A lysine is the residue to notice on this target: a long, oily stem that ends in a positive charge, with mostly oily neighbours around it. What should a binder place against it, and against the surface nearby? The target is a stress responsive protein from Rhodospirillales, and the sequence shown may be one domain of it.

Target sequence: MSVFYHVVMMKYRDGADAAFHEKVQEYCQAIQEACAGVLSYDYATNKATRSQGFDYAILARFESEDHHDAYQIDPNHVAMKTFMATQIEKMVVLDCTAS

The binder is a nanobody, a single antibody domain that reaches its target mainly through three loops, CDR1, CDR2 and CDR3. Residues are numbered sequentially along each chain as shown.

Starting nanobody: DVQLVESGGGLVQPGGSLRLSCAASESGFSKALRAWYRQGPGEQRELVAVIDPLLTTNYADSVKGRFTISRDNAKNMVYLLMSNLRPEDTAVYYCNRFFGEPWGQGTQVTVSS

Computed backbone of the complex, before any changes:
Amino acid sequence: MSVFYHVVMMKYRDGADAAFHEKVQEYCQAIQEACAGVLSYDYATNKATRSQGFDYAILARFESEDHHDAYQIDPNHVAMKTFMATQIEKMVVLDCTAS
Amino acid sequence: DVQLVESGGGLVQPGGSLRLSCAASESGFSKALRAWYRQGPGEQRELVAVIDPLLTTNYADSVKGRFTISRDNAKNMVYLLMSNLRPEDTAVYYCNRFFGEPWGQGTQVTVSS
């Protein structure tokens, strides 16, 4: 079985304060608890200097692509995207299976 | 194939109201986050409002309390009710899915006395 990786890198607007990040972490925990097949779902800061301003990331691993597809419509994930939407200036997504 | 047609813009005085409409012809409309963006003169396009499939909304701080986004999934329509308009709201307004492409032509909103 190949792990499905879902990596989202974000650059936030200036309004993303400590309370905002705390709420994002709460959503990440809810997703880990509610979504089937989530192996890990981490909210992290980017330590690289070659970041192009993408200072935050969600690092997720799923048991399969099908589990990632189900996650896309999970109410906790949808709520997180709606909450974050007005603070995201840029984002880039990597979805892949690693062998 | 994606087509986005924005309408309802115009010239309005400060304090006035406008209702923007967006007709979207794309599959999966009802499952996507839908959004309104705007782009002022010499500015980058910015998200001003978003509505999810469960009708939960969020707004940029600059428009919160004055703008209301809504959607009609049966008609593939998104609306933006803009109240108490200010000169700073002058922009071309665009609809799309969250971080979607391509873009429509937009609808011009001009707030001037």

Every structure and every effect described here is a model's computed prediction, likely but not verified by experiment.

The lysine is the target's Lys81. On the same helix lie Val78, Thr82, Ala85 and Thr86, with Ile88 and Met91 beyond. In the starting design, the first reference, the binder's Leu33 rests on Lys81, Asp52 hydrogen-bonds to Thr82, and Phe98 and Phe99 cover Ala85, Ile88, Lys90 and Met91.

What happens if the binder's Pro53, in CDR2, becomes isoleucine: Pro53Ile? This mutation is predicted to diminish binding severely, so the reference stays as it is. Pro53 only grazes the target's Val78, and with Ile53 the model finds no placement it trusts. Isoleucine is oily, as Val78 is, so the contacts don't explain the loss.

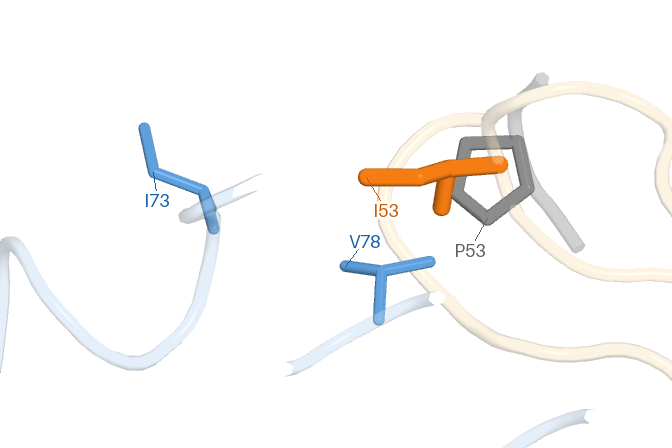
Pro53Ile near the target's Ile73 and Val78 (blue), with the old side chain in gray and the new one in orange, laid onto the reference's pose. Here and below, any dashes link polar atoms that lie close in one sampled model; some don't hold up in repeat predictions, and the text doesn't count them.

What if three mutations arrive together: Leu33Phe in CDR1, with Pro53Ile and Leu54Phe in CDR2? Computed binding goes up, and this mutant becomes the reference. Where Leu33 touches only Lys81, Phe33 spans Val78, Lys81 and Thr82. Ile53 now rests on Ile73 and Val78, and Phe54, replacing a leucine with no steady contact, reaches Pro75 and Val78. Elsewhere, the binder's Glu46 gains a salt bridge with the target's Arg13. Larger oily surfaces plausibly help, but the three mutations share the credit.

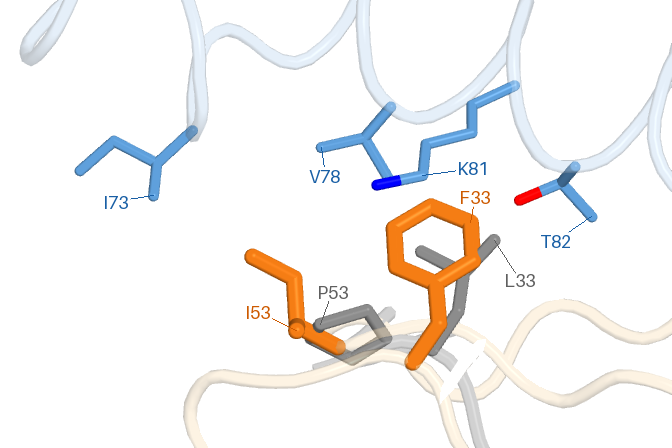
Leu33Phe and Pro53Ile beside the target's Ile73, Val78, Lys81 and Thr82.

How does the reference respond to Phe33Leu, Phe98Val and Phe99Tyr, one mutation in CDR1 and two in CDR3? The modelled interaction gets much weaker, and the reference is kept. Phe33 covers Val78, Lys81 and Thr82; Phe98 covers Lys81, Ala85 and Met91; Phe99 lies along Ile88 to Met91. None of these contacts survives in a pose the model can stand behind. Two side chains shrink and one gains a polar hydroxyl, which may cost oily contact, though no single change can be blamed.

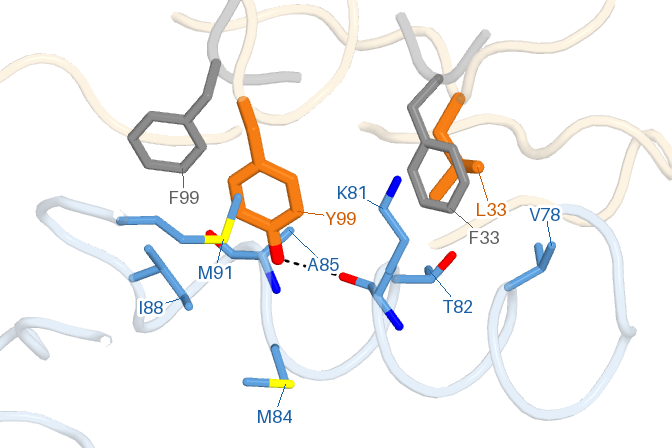
Phe33Leu and Phe99Tyr near the target's Val78, Lys81, Thr82, Ile88 and Met91.

Next, consider Lys31Leu and Ala32Lys in CDR1 with Asp52Asn in CDR2. What do they do as a set? Predicted binding drops heavily, and the reference holds. Neither Lys31 nor Ala32 has a steady contact with the target, while Asp52 touches Val78 and Thr82 and hydrogen-bonds to Thr82. The mutant's own contacts can't be read with confidence, so the cause remains open among the three.

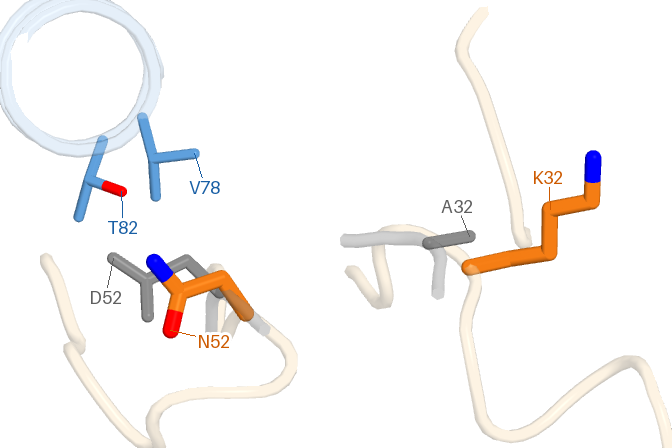
Ala32Lys and Asp52Asn by the target's Val78 and Thr82, laid onto the reference's pose.

And Phe33Tyr, Ile53Leu and Phe98Asn, one mutation in each loop? Computed binding goes down by a wide margin, so nothing is carried forward. Phe33 and Phe98 both lie against Lys81, and Ile53 sits on Ile73 and Val78; in the mutant, the model cannot settle the interface. Asparagine is small and polar where Phe98 meets Ala85 and Met91, a likely mismatch, but the other two mutations may contribute.

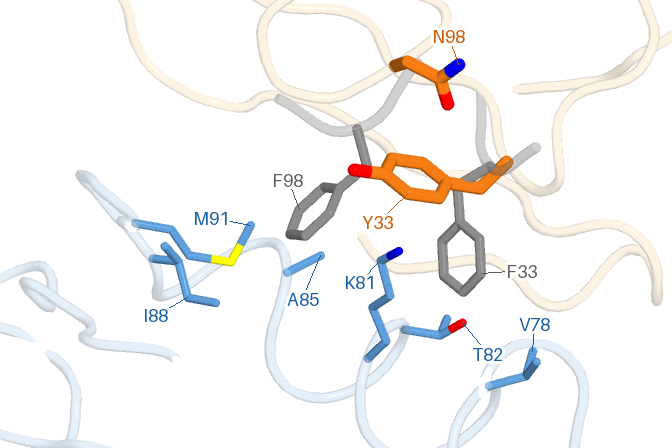
Phe33Tyr and Phe98Asn around the target's Val78, Lys81, Ala85 and Met91, laid onto the reference's pose.

Would Phe33Tyr fare differently beside Asn58Asp in CDR2 and Phe98Leu in CDR3? This mutant, too, is predicted to diminish binding greatly, and the reference remains. The side chain of Asn58 hydrogen-bonds to the target's backbone at Thr82 and Phe83 and also touches Thr82 and Thr86. Asp58 swaps its neutral amide for a negative charge, which may disturb that bond. The trio doesn't show how much each mutation matters.

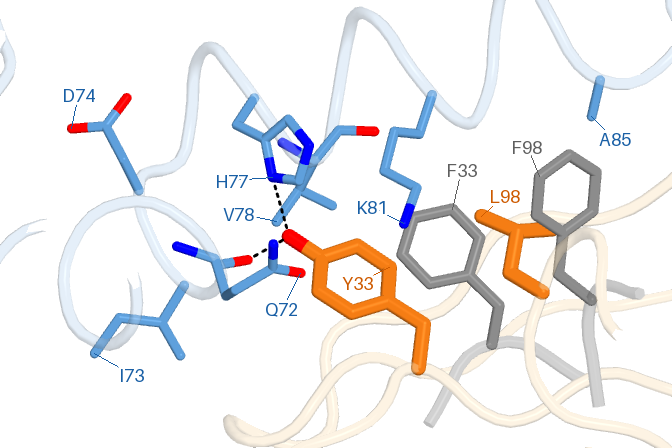
Phe33Tyr and Phe98Leu with the target's Ile73, Val78, Lys81 and Ala85 among the residues drawn.

What of Phe33Leu, Asp52Gln and Phe54His, the first in CDR1 and the others in CDR2? The modelled interaction gets far weaker, and the reference stands. Before the change, Phe33 covers Val78, Lys81 and Thr82, Asp52 bonds to Thr82, and Phe54 lies on Pro75 and Val78. Afterwards no dependable arrangement emerges. Histidine is more polar than phenylalanine, which may suit Pro75 and Val78 less well, but the blame is shared.

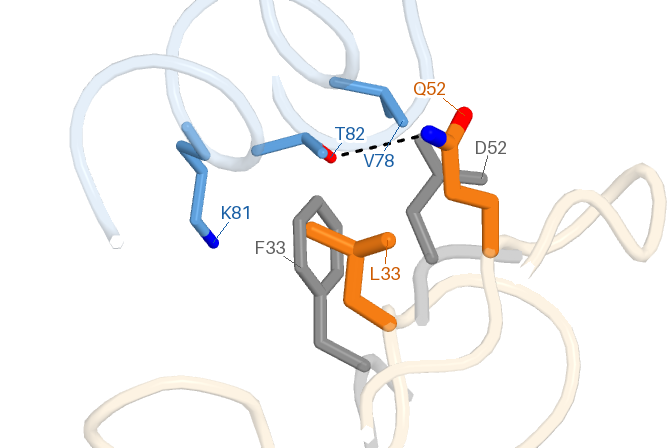
Phe33Leu and Asp52Gln near the target's Val78, Lys81 and Thr82.

Stay in CDR2: what do Asp52Phe, Ile53Leu and Thr56Ser do together? They are predicted to diminish binding strongly, leaving the reference unchanged. Asp52 hydrogen-bonds to Thr82, Ile53 rests on Ile73 and Val78, and Thr56 makes only a marginal contact with Thr82. A phenylalanine side chain cannot form the hydrogen bond that Asp52 makes, a plausible part of the loss, though the mutations aren't separated.

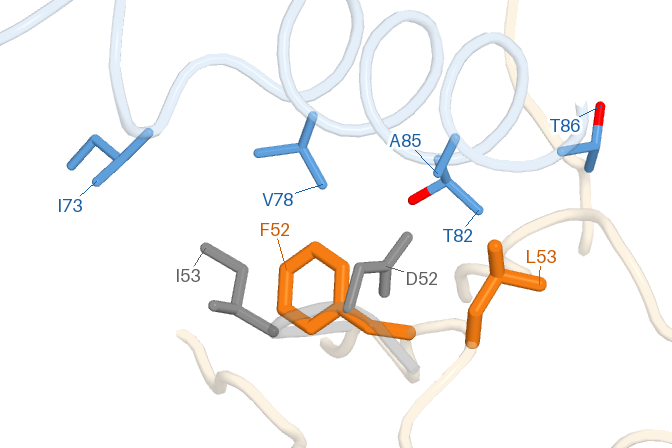
Asp52Phe and Ile53Leu beside the target's Ile73, Val78 and Thr82.

Does Tyr59Met, at the end of CDR2, matter on its own? Computed binding holds level, and the reference is retained. Tyr59 has only a slight contact with the target's Thr86, and Met59 has the same. With so little resting on this side chain, its identity probably matters little here.

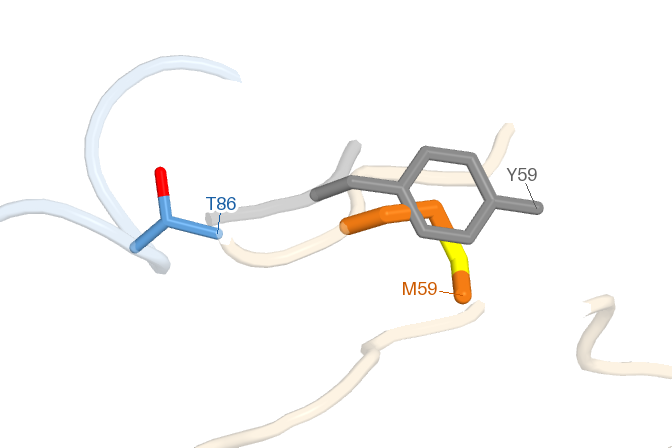
Tyr59Met close to the target's Thr86.

Now a single mutation in CDR3: what does Phe99Ile do? Binding is predicted to fall steeply, and the reference keeps its phenylalanine. Phe99 lies against Ile88, Glu89, Lys90 and Met91; with Ile99 the model has no reliable pose to offer. Isoleucine is still oily but lacks the flat aromatic ring, so the ring itself may matter.

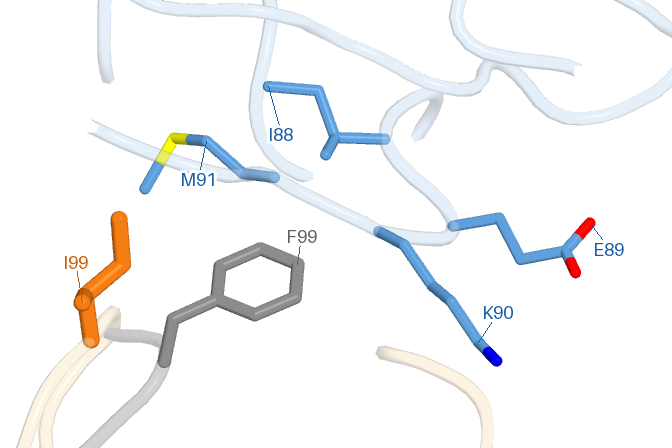
Phe99Ile by the target's Ile88, Glu89, Lys90 and Met91, laid onto the reference's pose.

Suppose position 99 becomes valine while CDR2 also changes: Asp52Glu, Ile53Tyr and Phe99Val. The result? The modelled interaction is badly weakened, and the reference persists. Glu52 keeps the negative charge of Asp52 but is longer; Tyr53 is bulkier and more polar than the isoleucine on Ile73 and Val78; Val99 is much smaller than the phenylalanine on Ile88 and Met91. Any of these could unsettle the fit, and the mutant can't say which.

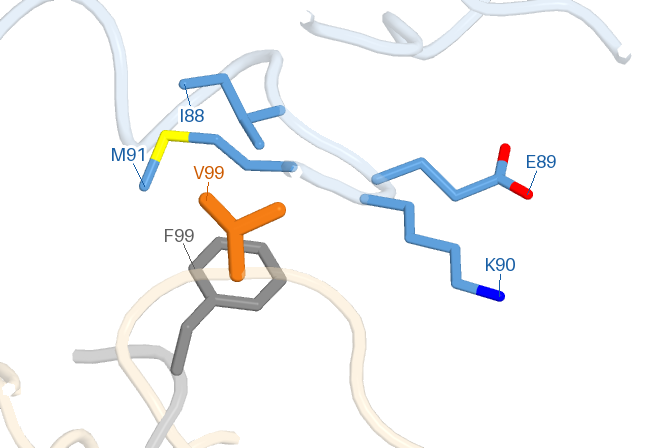
Phe99Val near the target's Ile88, Glu89, Lys90 and Met91.

And if position 99 keeps an aromatic ring but a larger one, Phe99Trp? Computed binding goes down sharply, so the reference is not replaced. The contacts of Phe99 with Ile88 through Met91 give way to an interface the model cannot place with confidence. Tryptophan is aromatic and oily but bulkier, so size may count here as well as the ring.

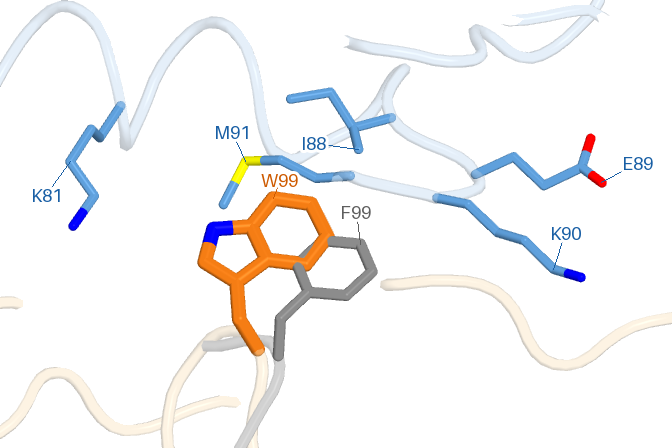
Phe99Trp around the target's Lys81, Ile88, Glu89, Lys90 and Met91.

What do Ala32Lys in CDR1 and Asp52Asn and Leu55Gly in CDR2 do together? They are predicted to boost binding, and the mutant becomes the reference. Neither position 32 nor 55 has a steady target contact before or after. Asn52 keeps the hydrogen bond to Thr82 and the contact with Val78, but no longer packs against Thr82; Asn58 also gives up its packing there. A neutral amide evidently can serve at position 52 in the model, yet the contacts don't account for the gain, and the mutations aren't isolated.

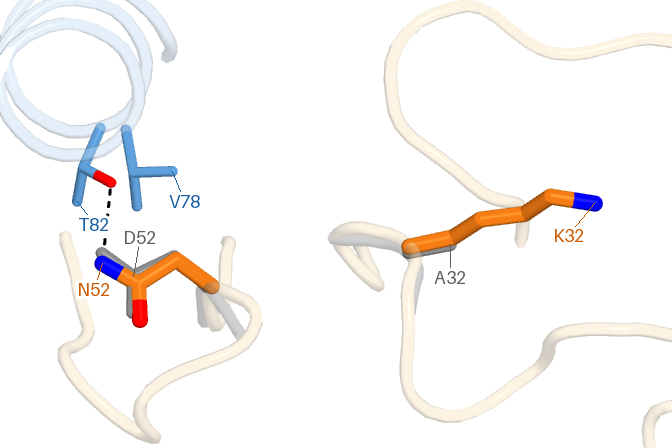
Ala32Lys and Asp52Asn beside the target's Val78 and Thr82.

With Asn52 in the reference, what follows from Asn52Tyr, Asn58Phe and Phe99Val? A large predicted loss of binding, and the reference stays. Asn52 and Asn58 both hydrogen-bond at Thr82, the latter to its backbone, while Phe99 covers Ile88, Glu89 and Met91. Phe58 has no polar group in its side chain to make that bond, a likely cost, though one of three possible ones.

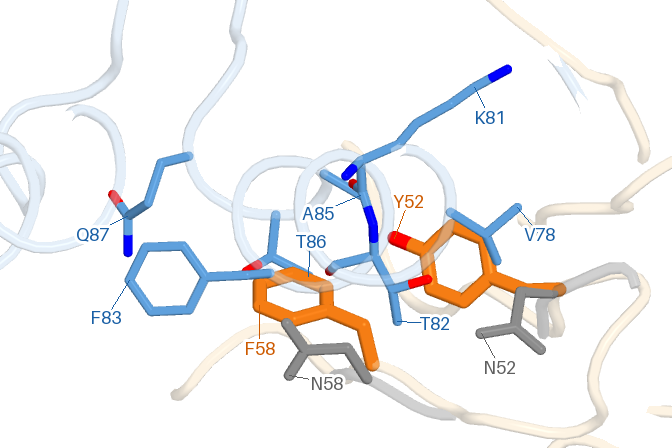
Asn52Tyr and Asn58Phe near the target's Val78, Thr82, Phe83 and Thr86, laid onto the reference's pose.

How about Asn52Leu with Phe98Leu and Phe99His? The modelled interaction again becomes much weaker, and the reference is kept. Leu52 cannot hydrogen-bond to Thr82 through its side chain, and the two phenylalanines on Ala85, Ile88 and Met91 give way to a smaller and a more polar residue. Each is a plausible fault; their shares are unknown.

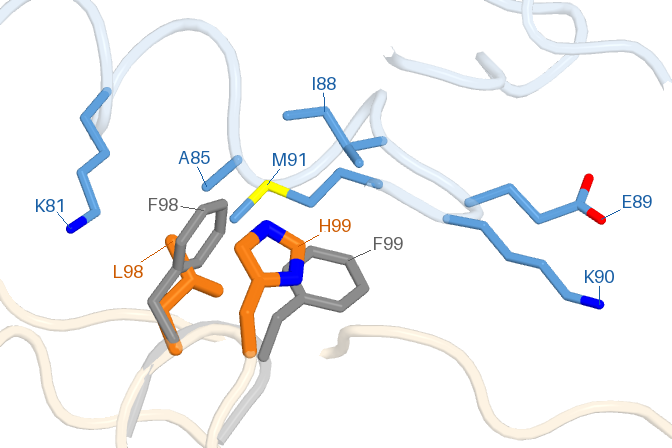
Phe98Leu and Phe99His around the target's Lys81, Ala85, Ile88 and Met91, laid onto the reference's pose.

Finally, what does Arg34Met, in CDR1, do alone? Computed binding goes up, and this mutant is the new reference. Yet neither Arg34 nor Met34 has a steady contact with the target, so the interface doesn't explain the gain. An effect within the nanobody is possible, but unproven.

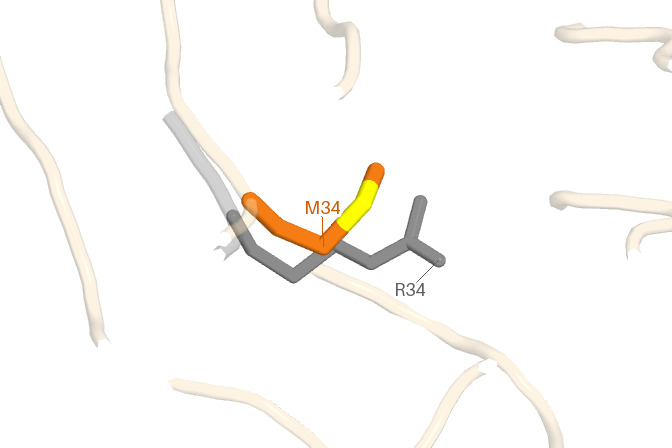
Arg34Met, with no target residue close enough to be drawn.

That last mutant is the best design overall, with a large predicted gain over the start.

Final nanobody: DVQLVESGGGLVQPGGSLRLSCAASESGFSKKFMAWYRQGPGEQRELVAVINIFGTTNYADSVKGRFTISRDNAKNMVYLLMSNLRPEDTAVYYCNRFFGEPWGQGTQVTVSS

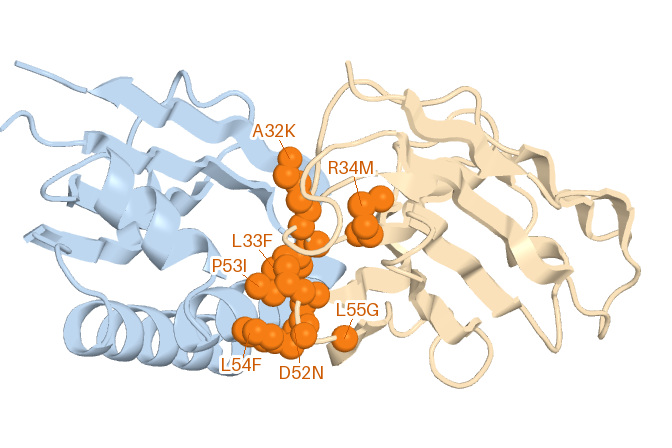
The whole complex, target in pale blue and binder in pale orange, with the side chains that differ from the start as orange spheres.

So what does this target want from a binder? The predictions favor an oily, aromatic surface around Lys81, with a few well-placed polar groups. The clearest lesson is at position 99: phenylalanine suits Ile88 and Met91, and both isoleucine and tryptophan fail there alone. Phenylalanine is also favored at 98, on Lys81, Ala85, Ile88 and Met91, and at 33, on Val78, Lys81 and Thr82, though their replacements were tested only in groups. In CDR2, Ile53 and Phe54 cover Ile73, Pro75 and Val78; Ile53 helps only in company, since Pro53Ile alone fails.

Near Thr82, the predictions favor a short hydrogen-bonding side chain at 52, aspartate or asparagine, and asparagine at 58. Longer or oily replacements at 52, and aspartate or phenylalanine at 58, appear only in losing groups, so they are best avoided with some doubt. Leu47 and Val50 add oily contact with Ala85, and Glu46 meets Arg13, but none of these three is tested. Position 59 tolerates change, and Met34 shows that a residue off the interface can still matter.